Mutating a nanobody against Ruthenibacterium FliJ

The nanobody covers two helical stretches of the flagellar protein FliJ from Ruthenibacterium, along with the loop at its N-terminus. The surface is rich in charged and polar side chains, with a few hydrophobic ones among them. The structures here are models, so every effect on binding is a prediction and not a measurement.

Target sequence: MKKFEFSLQKMQRYKQQILDKEKALLAALQNKRDRIQNQIAGLEAFLVEQSHELQARQAKGMSAAELAGHNFIVQNTRTRLEDLRLELLNAEKELEEQRKIVMQASQEVKSIDKLEEKQLEEYQLEASRAENEERMEMLTMTK

Starting nanobody: QVQLQESGGGLVQAGGSLRLSCAASGNVFFLSIMGWYRQAPGKEREFVAAISRRGKPAYADSVKGRFTISRDNAKNTVYLQMNSLKPEDTAVYYCASGKEDYWGQGTQVTVSS

The predicted pose of the binder on its target:
């Protein structure tokens, strides 16, 4: 009896390769989003630290130049945070679009895999028929 | 090019157990269905078991309930657990991929009464 061969094996392999590539891109986009989130968290923590440092320095007396320097650093940090928050929004949009692409590719692989399983069930039935025919032939040989 | 290497065959008493392994080497991204086939002396090669890409098994009637096929895609390996072995299971066991050109070298299983 010939071995089982899935009629759409090349298409199945192709669809799996597409899914694997899209999953790799999804992972890269997740890492990008996480890096932006970490940068935001770092700058937010820096602003909290600068607020506490300002309060301590004002209690000891602070020159106009020192206050202007602090305000410059804080304003630049806030501007950078605004830019990062926009970058995060765009990264999250890319990530959501990629999740949909992976979901669709995954569904296509599952559909072909189910067809493979159906053809394997048909092959198993054919093998069962062949075994029954051999058993019947063996009984006629034993007389 | 994909190479298949069977192992785990041997001599065993009737009622005993063996576990066959089939390791695939080379480009394993193209393995879809893996199967086990056997050939006894003077007989044609016959189907034993196959397992789909997602792990759904199929069995010949003669081995159902006694043999279990499984796969570990991370190791590119397919297993055949053979329990309650009978002398009629004596054969060379071959591993095959979904393509006709990819057969292993075979491993001898001998079941003594």
């Amino acid at each position: 009896m010939k071995k089982f061969e899935f009629s759409l094996q090349k298409m199945q392999r192709y669809k799996q390769q597409i899914l694997d590539k899209e999953k790799a891109l999804l992972a890269a986009l997740q890492n990008k989003r996480d890096r932006i989130q970490n940068q935001i968290a770092g700058l937010e923590a820096f602003l909290v630290e600068q607020s506490h440092e300002l309060q301590a320095r004002q209690a000891k007396g602070m020159s106009a130049a020192e206050l202007a320097g602090h305000n410059f650093i804080v304003q630049n940090t806030r501007t950078r945070l605004e830019d990062l928050r926009l970058e995060l929004l765009n990264a999250e949009k890319e990530l959501e679009e990629q999740r949909k692409i992976v979901m669709q590719a995954s569904q296509e692989v599952k559909s072909i895999d189910k067809l493979e399983e159906k053809q394997l069930e048909e092959y198993q039935l054919e093998a069962s028929r062949a075994e029954n025919e051999e058993r019947m032939e063996m009984l006629t040989m034993t007389k | 090019q994909v190479q298949l290497q069977e192992s785990g065959g041997g001599l065993v008493q009737a009622g005993g157990s063996l576990r066959l392994s089939c390791a695939a080497s080379g480009n394993v991204f193209f393995l879809s269905i893996m199967g086990w086939y056997r050939q006894a002396p003077g007989k044609e090669r016959e189907f034993v078991a196959a397992i789909s890409r997602r792990g759904k098994p199929a069995y010949a009637d003669s081995v159902k309930g006694r043999f279990t096929i499984s796969r570990d895609n991370a190791k590119n390996t397919v297993y055949l657990q053979m329990n309650s072995l009978k002398p009629e299971d004596t054969a060379v066991y071959y591993c095959a991929s979904g393509k006709e050109d990819y057969w292993g070298q075979g491993t001898q299983v001998t079941v003594s009464s």

Numbering runs sequentially along each chain, with no antibody scheme. Each mutant is built on and compared with the incumbent, the best design so far.

The first mutant is K56R/Y59G/D101T. In CDR2, K56 lies against target E117 and forms a salt bridge with E121, while the Y59 backbone hydrogen-bonds to target Q124. D101 in CDR3 only grazes target K3. Computed binding goes down sharply, and no reliable pose emerges. Glycine may loosen the CDR2 strand, but the three effects cannot be separated.

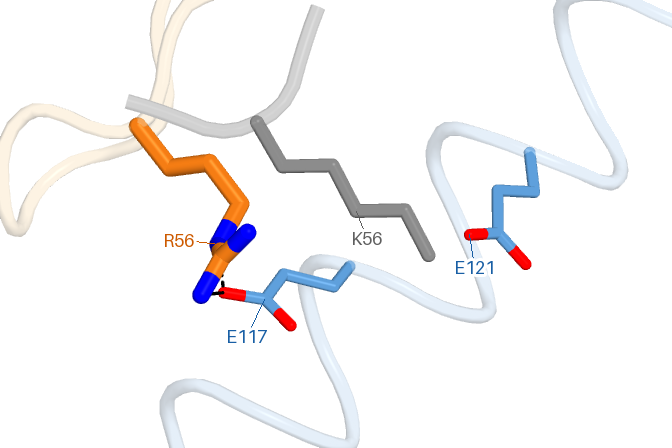
K56R near target E117 and E121, with the old side chain gray, the new one orange and target residues blue. Only one of the repeated predictions is pictured each time, with dashes for its possible hydrogen bonds; the text counts only contacts that most of the models share.

F30Y adds a hydroxyl to a CDR1 residue that rests on target R13 and hydrogen-bonds to it through the backbone. This is expected to be a much weaker binder. The model cannot place it convincingly, which leaves the cost of so small a change unexplained.

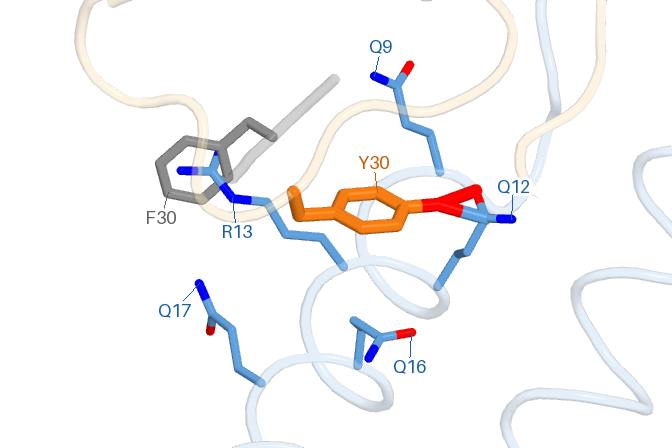
F30Y beside target Q12, R13 and Q16.

Next door, F29V shrinks a ring that hardly reaches target R13. The modelled interaction gets stronger, and this becomes the incumbent. Valine only brushes R13 and Q17, but nanobody F30 now packs against target Q12 and Q16, and S32 hydrogen-bonds to target E116. Although hydrogen bonds from nanobody S52 and S62 are lost, removing the ring probably lets CDR1 settle better.

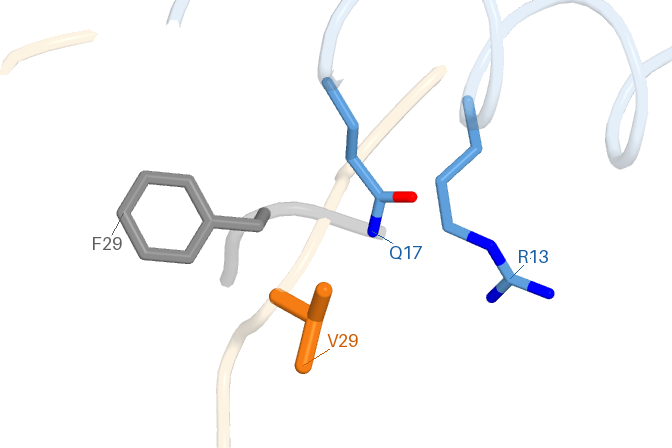
F29V with target R13 and Q17.

E100I changes a CDR3 residue whose backbone hydrogen-bonds to target K3. It is predicted to destabilize the complex severely, leaving no credible pose. Isoleucine has the same backbone groups, so the cause may be a changed loop shape or lost charge near the target's basic N-terminus.

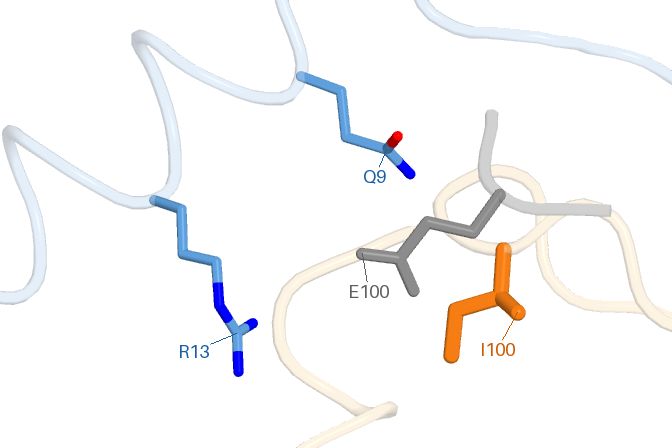
E100I with target Q9 and R13.

I51Y/S52T/A58I enlarges three CDR2 residues. I51 skims target L120, S52 skims E116, E117 and L120, and A58 sits against L120 and Q124. The mutant scores far below the incumbent and has no dependable pose. Crowding against the helix is plausible, though no single mutation can be blamed.

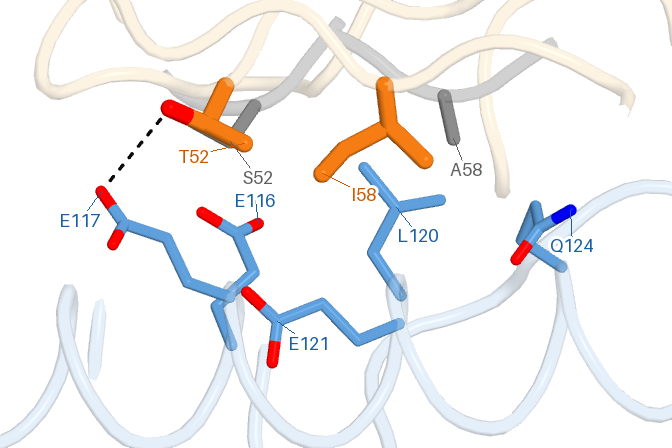
A58I and S52T facing target E117, L120 and Q124.

S32A/S52D/S97A replaces three serines. S32 contacts target Q9 and hydrogen-bonds to Q12 and E116, S52 lies near E116 and E117, and the S97 backbone bonds to target K3. Computed binding falls steeply, with no trustworthy placement. Putting aspartate beside two glutamates is one suspect, and losing the S32 hydroxyl is another.

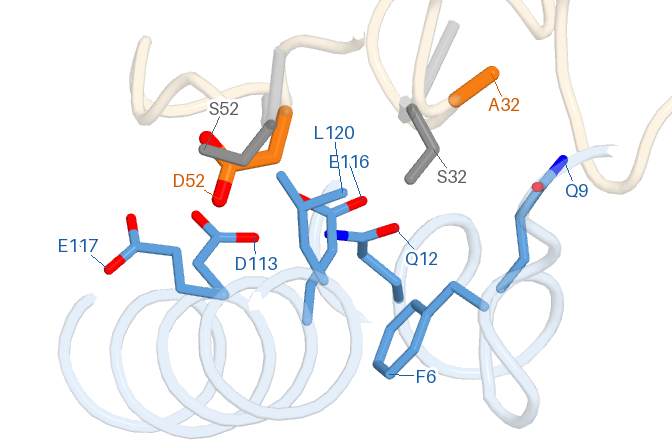
S32A and S52D overlaid on the earlier design's pose, near target Q12, E116 and E117.

V29S swaps out the valine that brushes target R13 and Q17. The modelled interaction is essentially unchanged, so valine stays. Serine makes no lasting target contact, which suggests that the earlier gain comes from removing phenylalanine more than from adding valine.

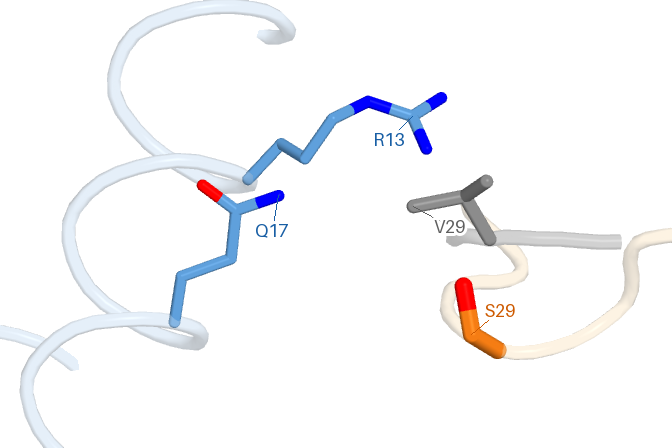
V29S with target R13 and Q17.

A58P alters the alanine nestled against target L120 and Q124. The result is expected to be a far weaker binder, and its pose is uncertain. Proline adds bulk and removes a backbone NH, either of which could disturb this strand.

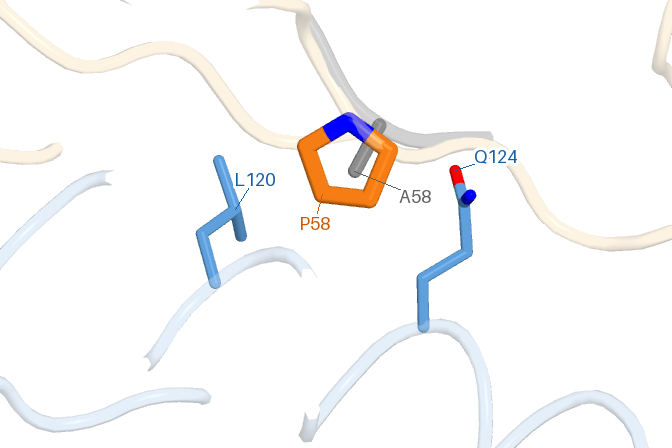
A58P superimposed on the earlier design's pose, beside target L120 and Q124.

A58T tries a branched, polar side chain against the same two residues. It scores well below the incumbent. Threonine keeps both contacts, but nanobody D61 loses its packing on target S128 and its backbone bond to E131, while nanobody E46 approaches the like-charged E131. Despite some new CDR2 contacts, the extra bulk seems to shift the framework unfavorably.

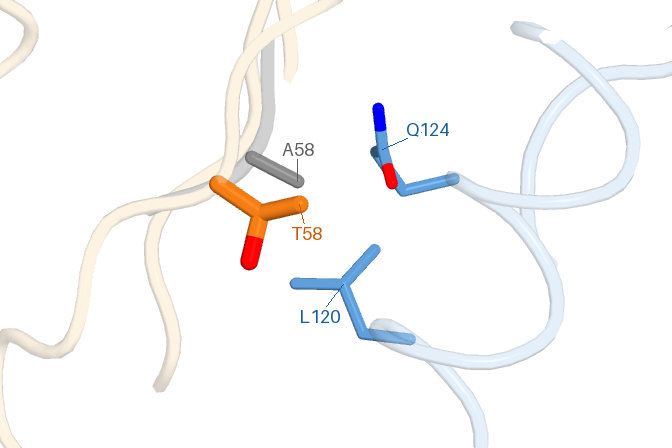
A58T against target L120 and Q124.

I33S trims the CDR1 side chain that packs against target F4 and L120. Computed binding drops heavily, and the model finds no convincing arrangement. Serine is presumably too small and polar to cover this hydrophobic patch.

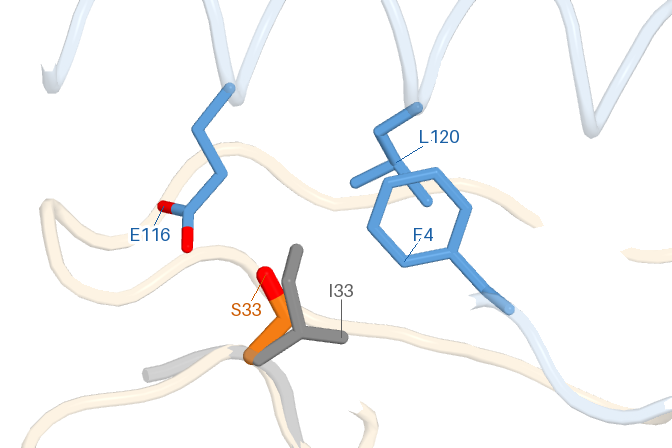
I33S placed on the earlier design's pose, with target F4 and L120.

D101Y replaces the aspartate at the fringe of target K3. This is predicted to destabilize the complex greatly, with no reliable pose. Such a marginal contact does not explain the loss, though the aspartate might support CDR3's shape or its attraction to the lysine.

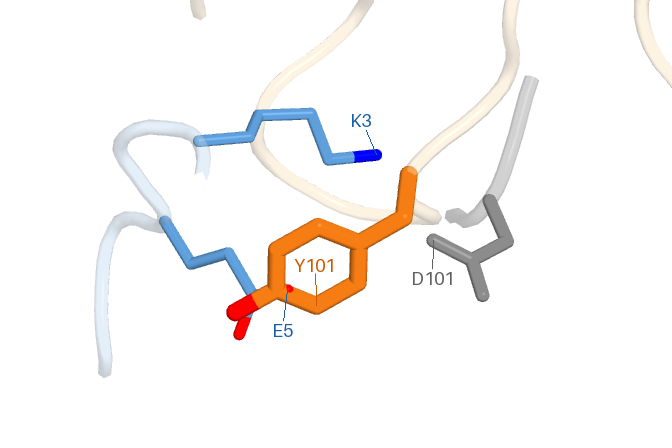
D101Y laid over the earlier design's pose, near target K3 and E5.

Then comes F30Y/S32G/K99A. F30 packs against target Q12, R13 and Q16, and S32 contacts Q9 and bonds to Q12 and E116. K99 lies on target E5, with a backbone bond to Q9. The mutant scores level with the incumbent and is not kept. Y30 spreads across target R13, Q16, Q17 and D20, hydrogen-bonding to D20, while G32 gives up the serine's bonds and A99 rests on Q9. Gains and losses may cancel. Evidently the effect of F30Y depends on its surroundings, and the S32 hydroxyl can be spared here.

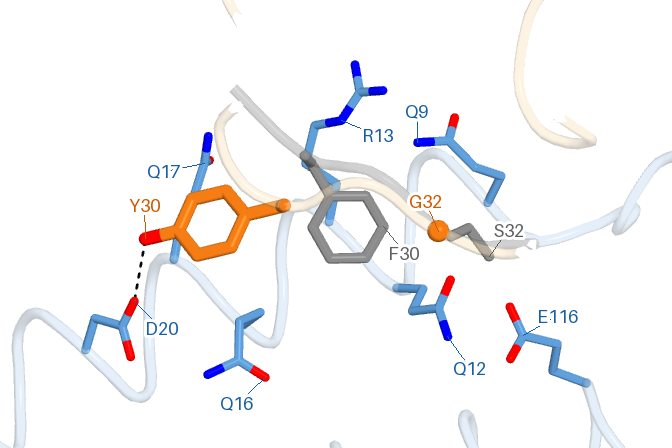
F30Y and S32G among target Q12, R13, Q16, D20 and E116.

F30G/S32G/I33W removes those same F30 and S32 side chains and enlarges I33, which covers target F4 and L120. It is expected to be a stronger binder and takes over as incumbent. W33 packs against target K3 and F4, and its backbone bonds to E116. The glycines make little contact, but the backbones of nanobody N27 and V29 now bond to target R13, and V29 packs against Q17. The glycines may let the loop rearrange around the large indole, although no mutation earns the credit alone.

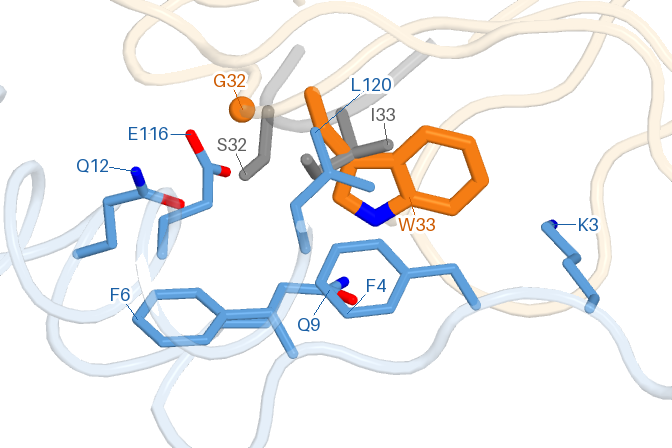
I33W and S32G with target K3, F4, E116 and L120.

G30P stiffens a position that lightly touches target R13 and Q16. Computed binding holds about steady, so glycine remains. Proline packs against Q16 and Q17, but the N27 and V29 backbone bonds to R13 disappear, apparently an even trade.

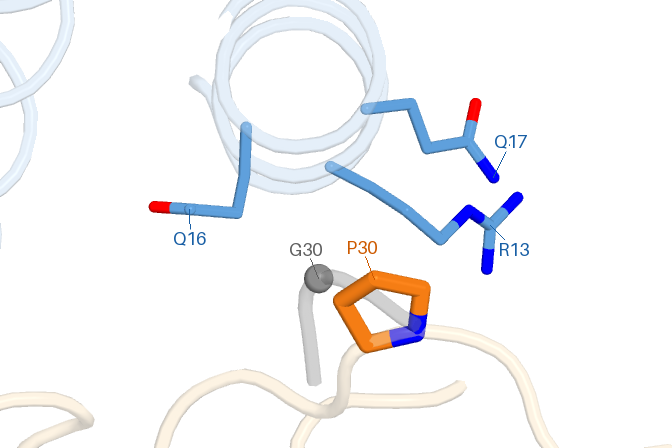
G30P near target R13, Q16 and Q17.

In V29I/L31H/Y59F, the outgoing V29 bonds to target R13 and packs against Q17, L31 grazes R13, and the Y59 backbone bonds to target Q124. The modelled interaction is about the same, and the incumbent stands. I29 loses steady contact, while H31 picks up packing on R13, perhaps compensating. F59 keeps the Q124 bond, which needs no hydroxyl.

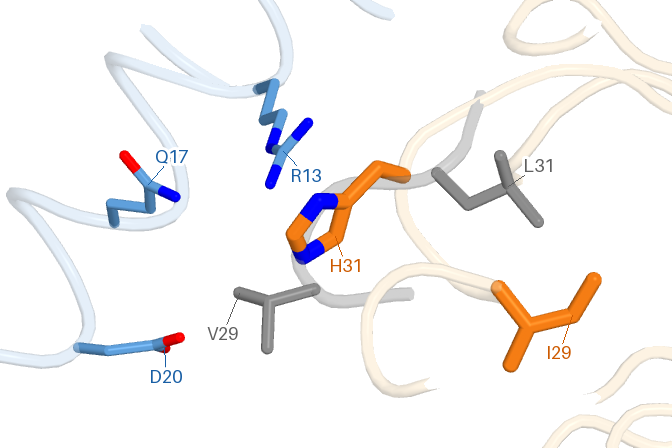
L31H and V29I with target R13, Q17 and D20.

K56N/A58P/D101E changes the lysine lying on target E117, the alanine against L120 and Q124, and the aspartate near K3. Computed binding goes down. N56 makes a backbone bond to E117, P58 packs against L120, E121 and Q124, and E101 still only grazes K3. Nanobody S52 loses its bond to E117, and R53 its packing on target Q12 and Q16. Proline can therefore fit in this setting, but CDR2 may be displaced, and the loss cannot be pinned on one mutation.

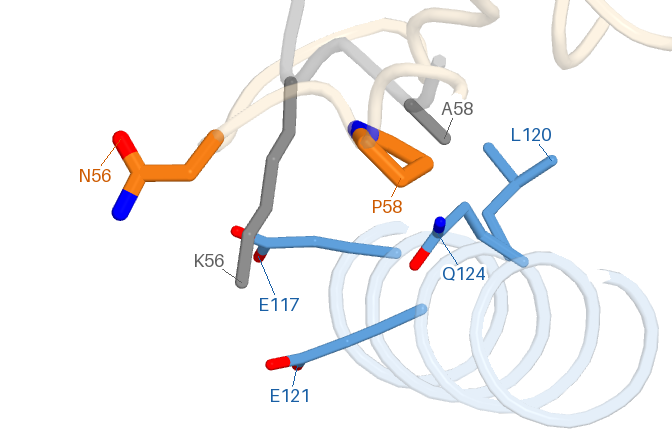
A58P and K56N along target E117, L120, E121 and Q124.

The best design overall carries F29V/F30G/S32G/I33W. It is expected to be a much stronger binder than the starting nanobody, with moderate confidence in the modelled interface.

Final nanobody: QVQLQESGGGLVQAGGSLRLSCAASGNVVGLGWMGWYRQAPGKEREFVAAISRRGKPAYADSVKGRFTISRDNAKNTVYLQMNSLKPEDTAVYYCASGKEDYWGQGTQVTVSS

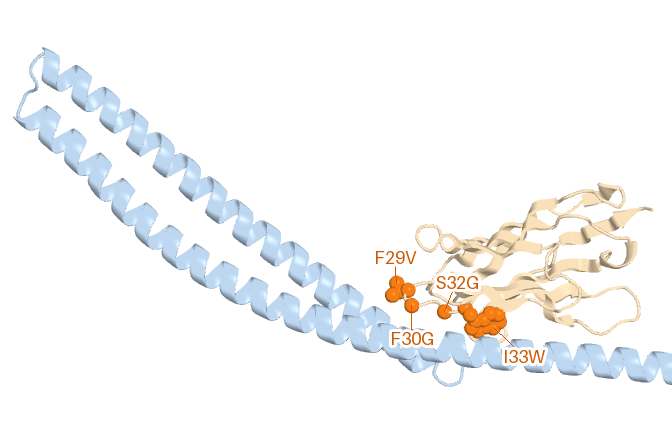
The final complex, with the target pale blue, the nanobody pale orange and the side chains that differ from the start as orange spheres.

The predictions favor a large hydrophobic side chain at nanobody position 33, against target F4, with tryptophan doing best alongside glycines at 30 and 32. They also favor a small residue at 29, in a CDR1 that offers its backbone to target R13. Nanobody Y37, E100 and W103 hold the target's K3 region, and F47 covers Y123 and A127, though of these only E100 is tested. In CDR2, R53 and R54, also unmutated, pair with acidic target D113 and E117, while alanine suits position 58 against L120 and Q124. The models argue against bulk at 58, a small polar residue at 33, and hydrophobic or aromatic replacements for the acids at 100 and 101. An acid at 52 also looks risky, although that evidence comes only from a combined mutant.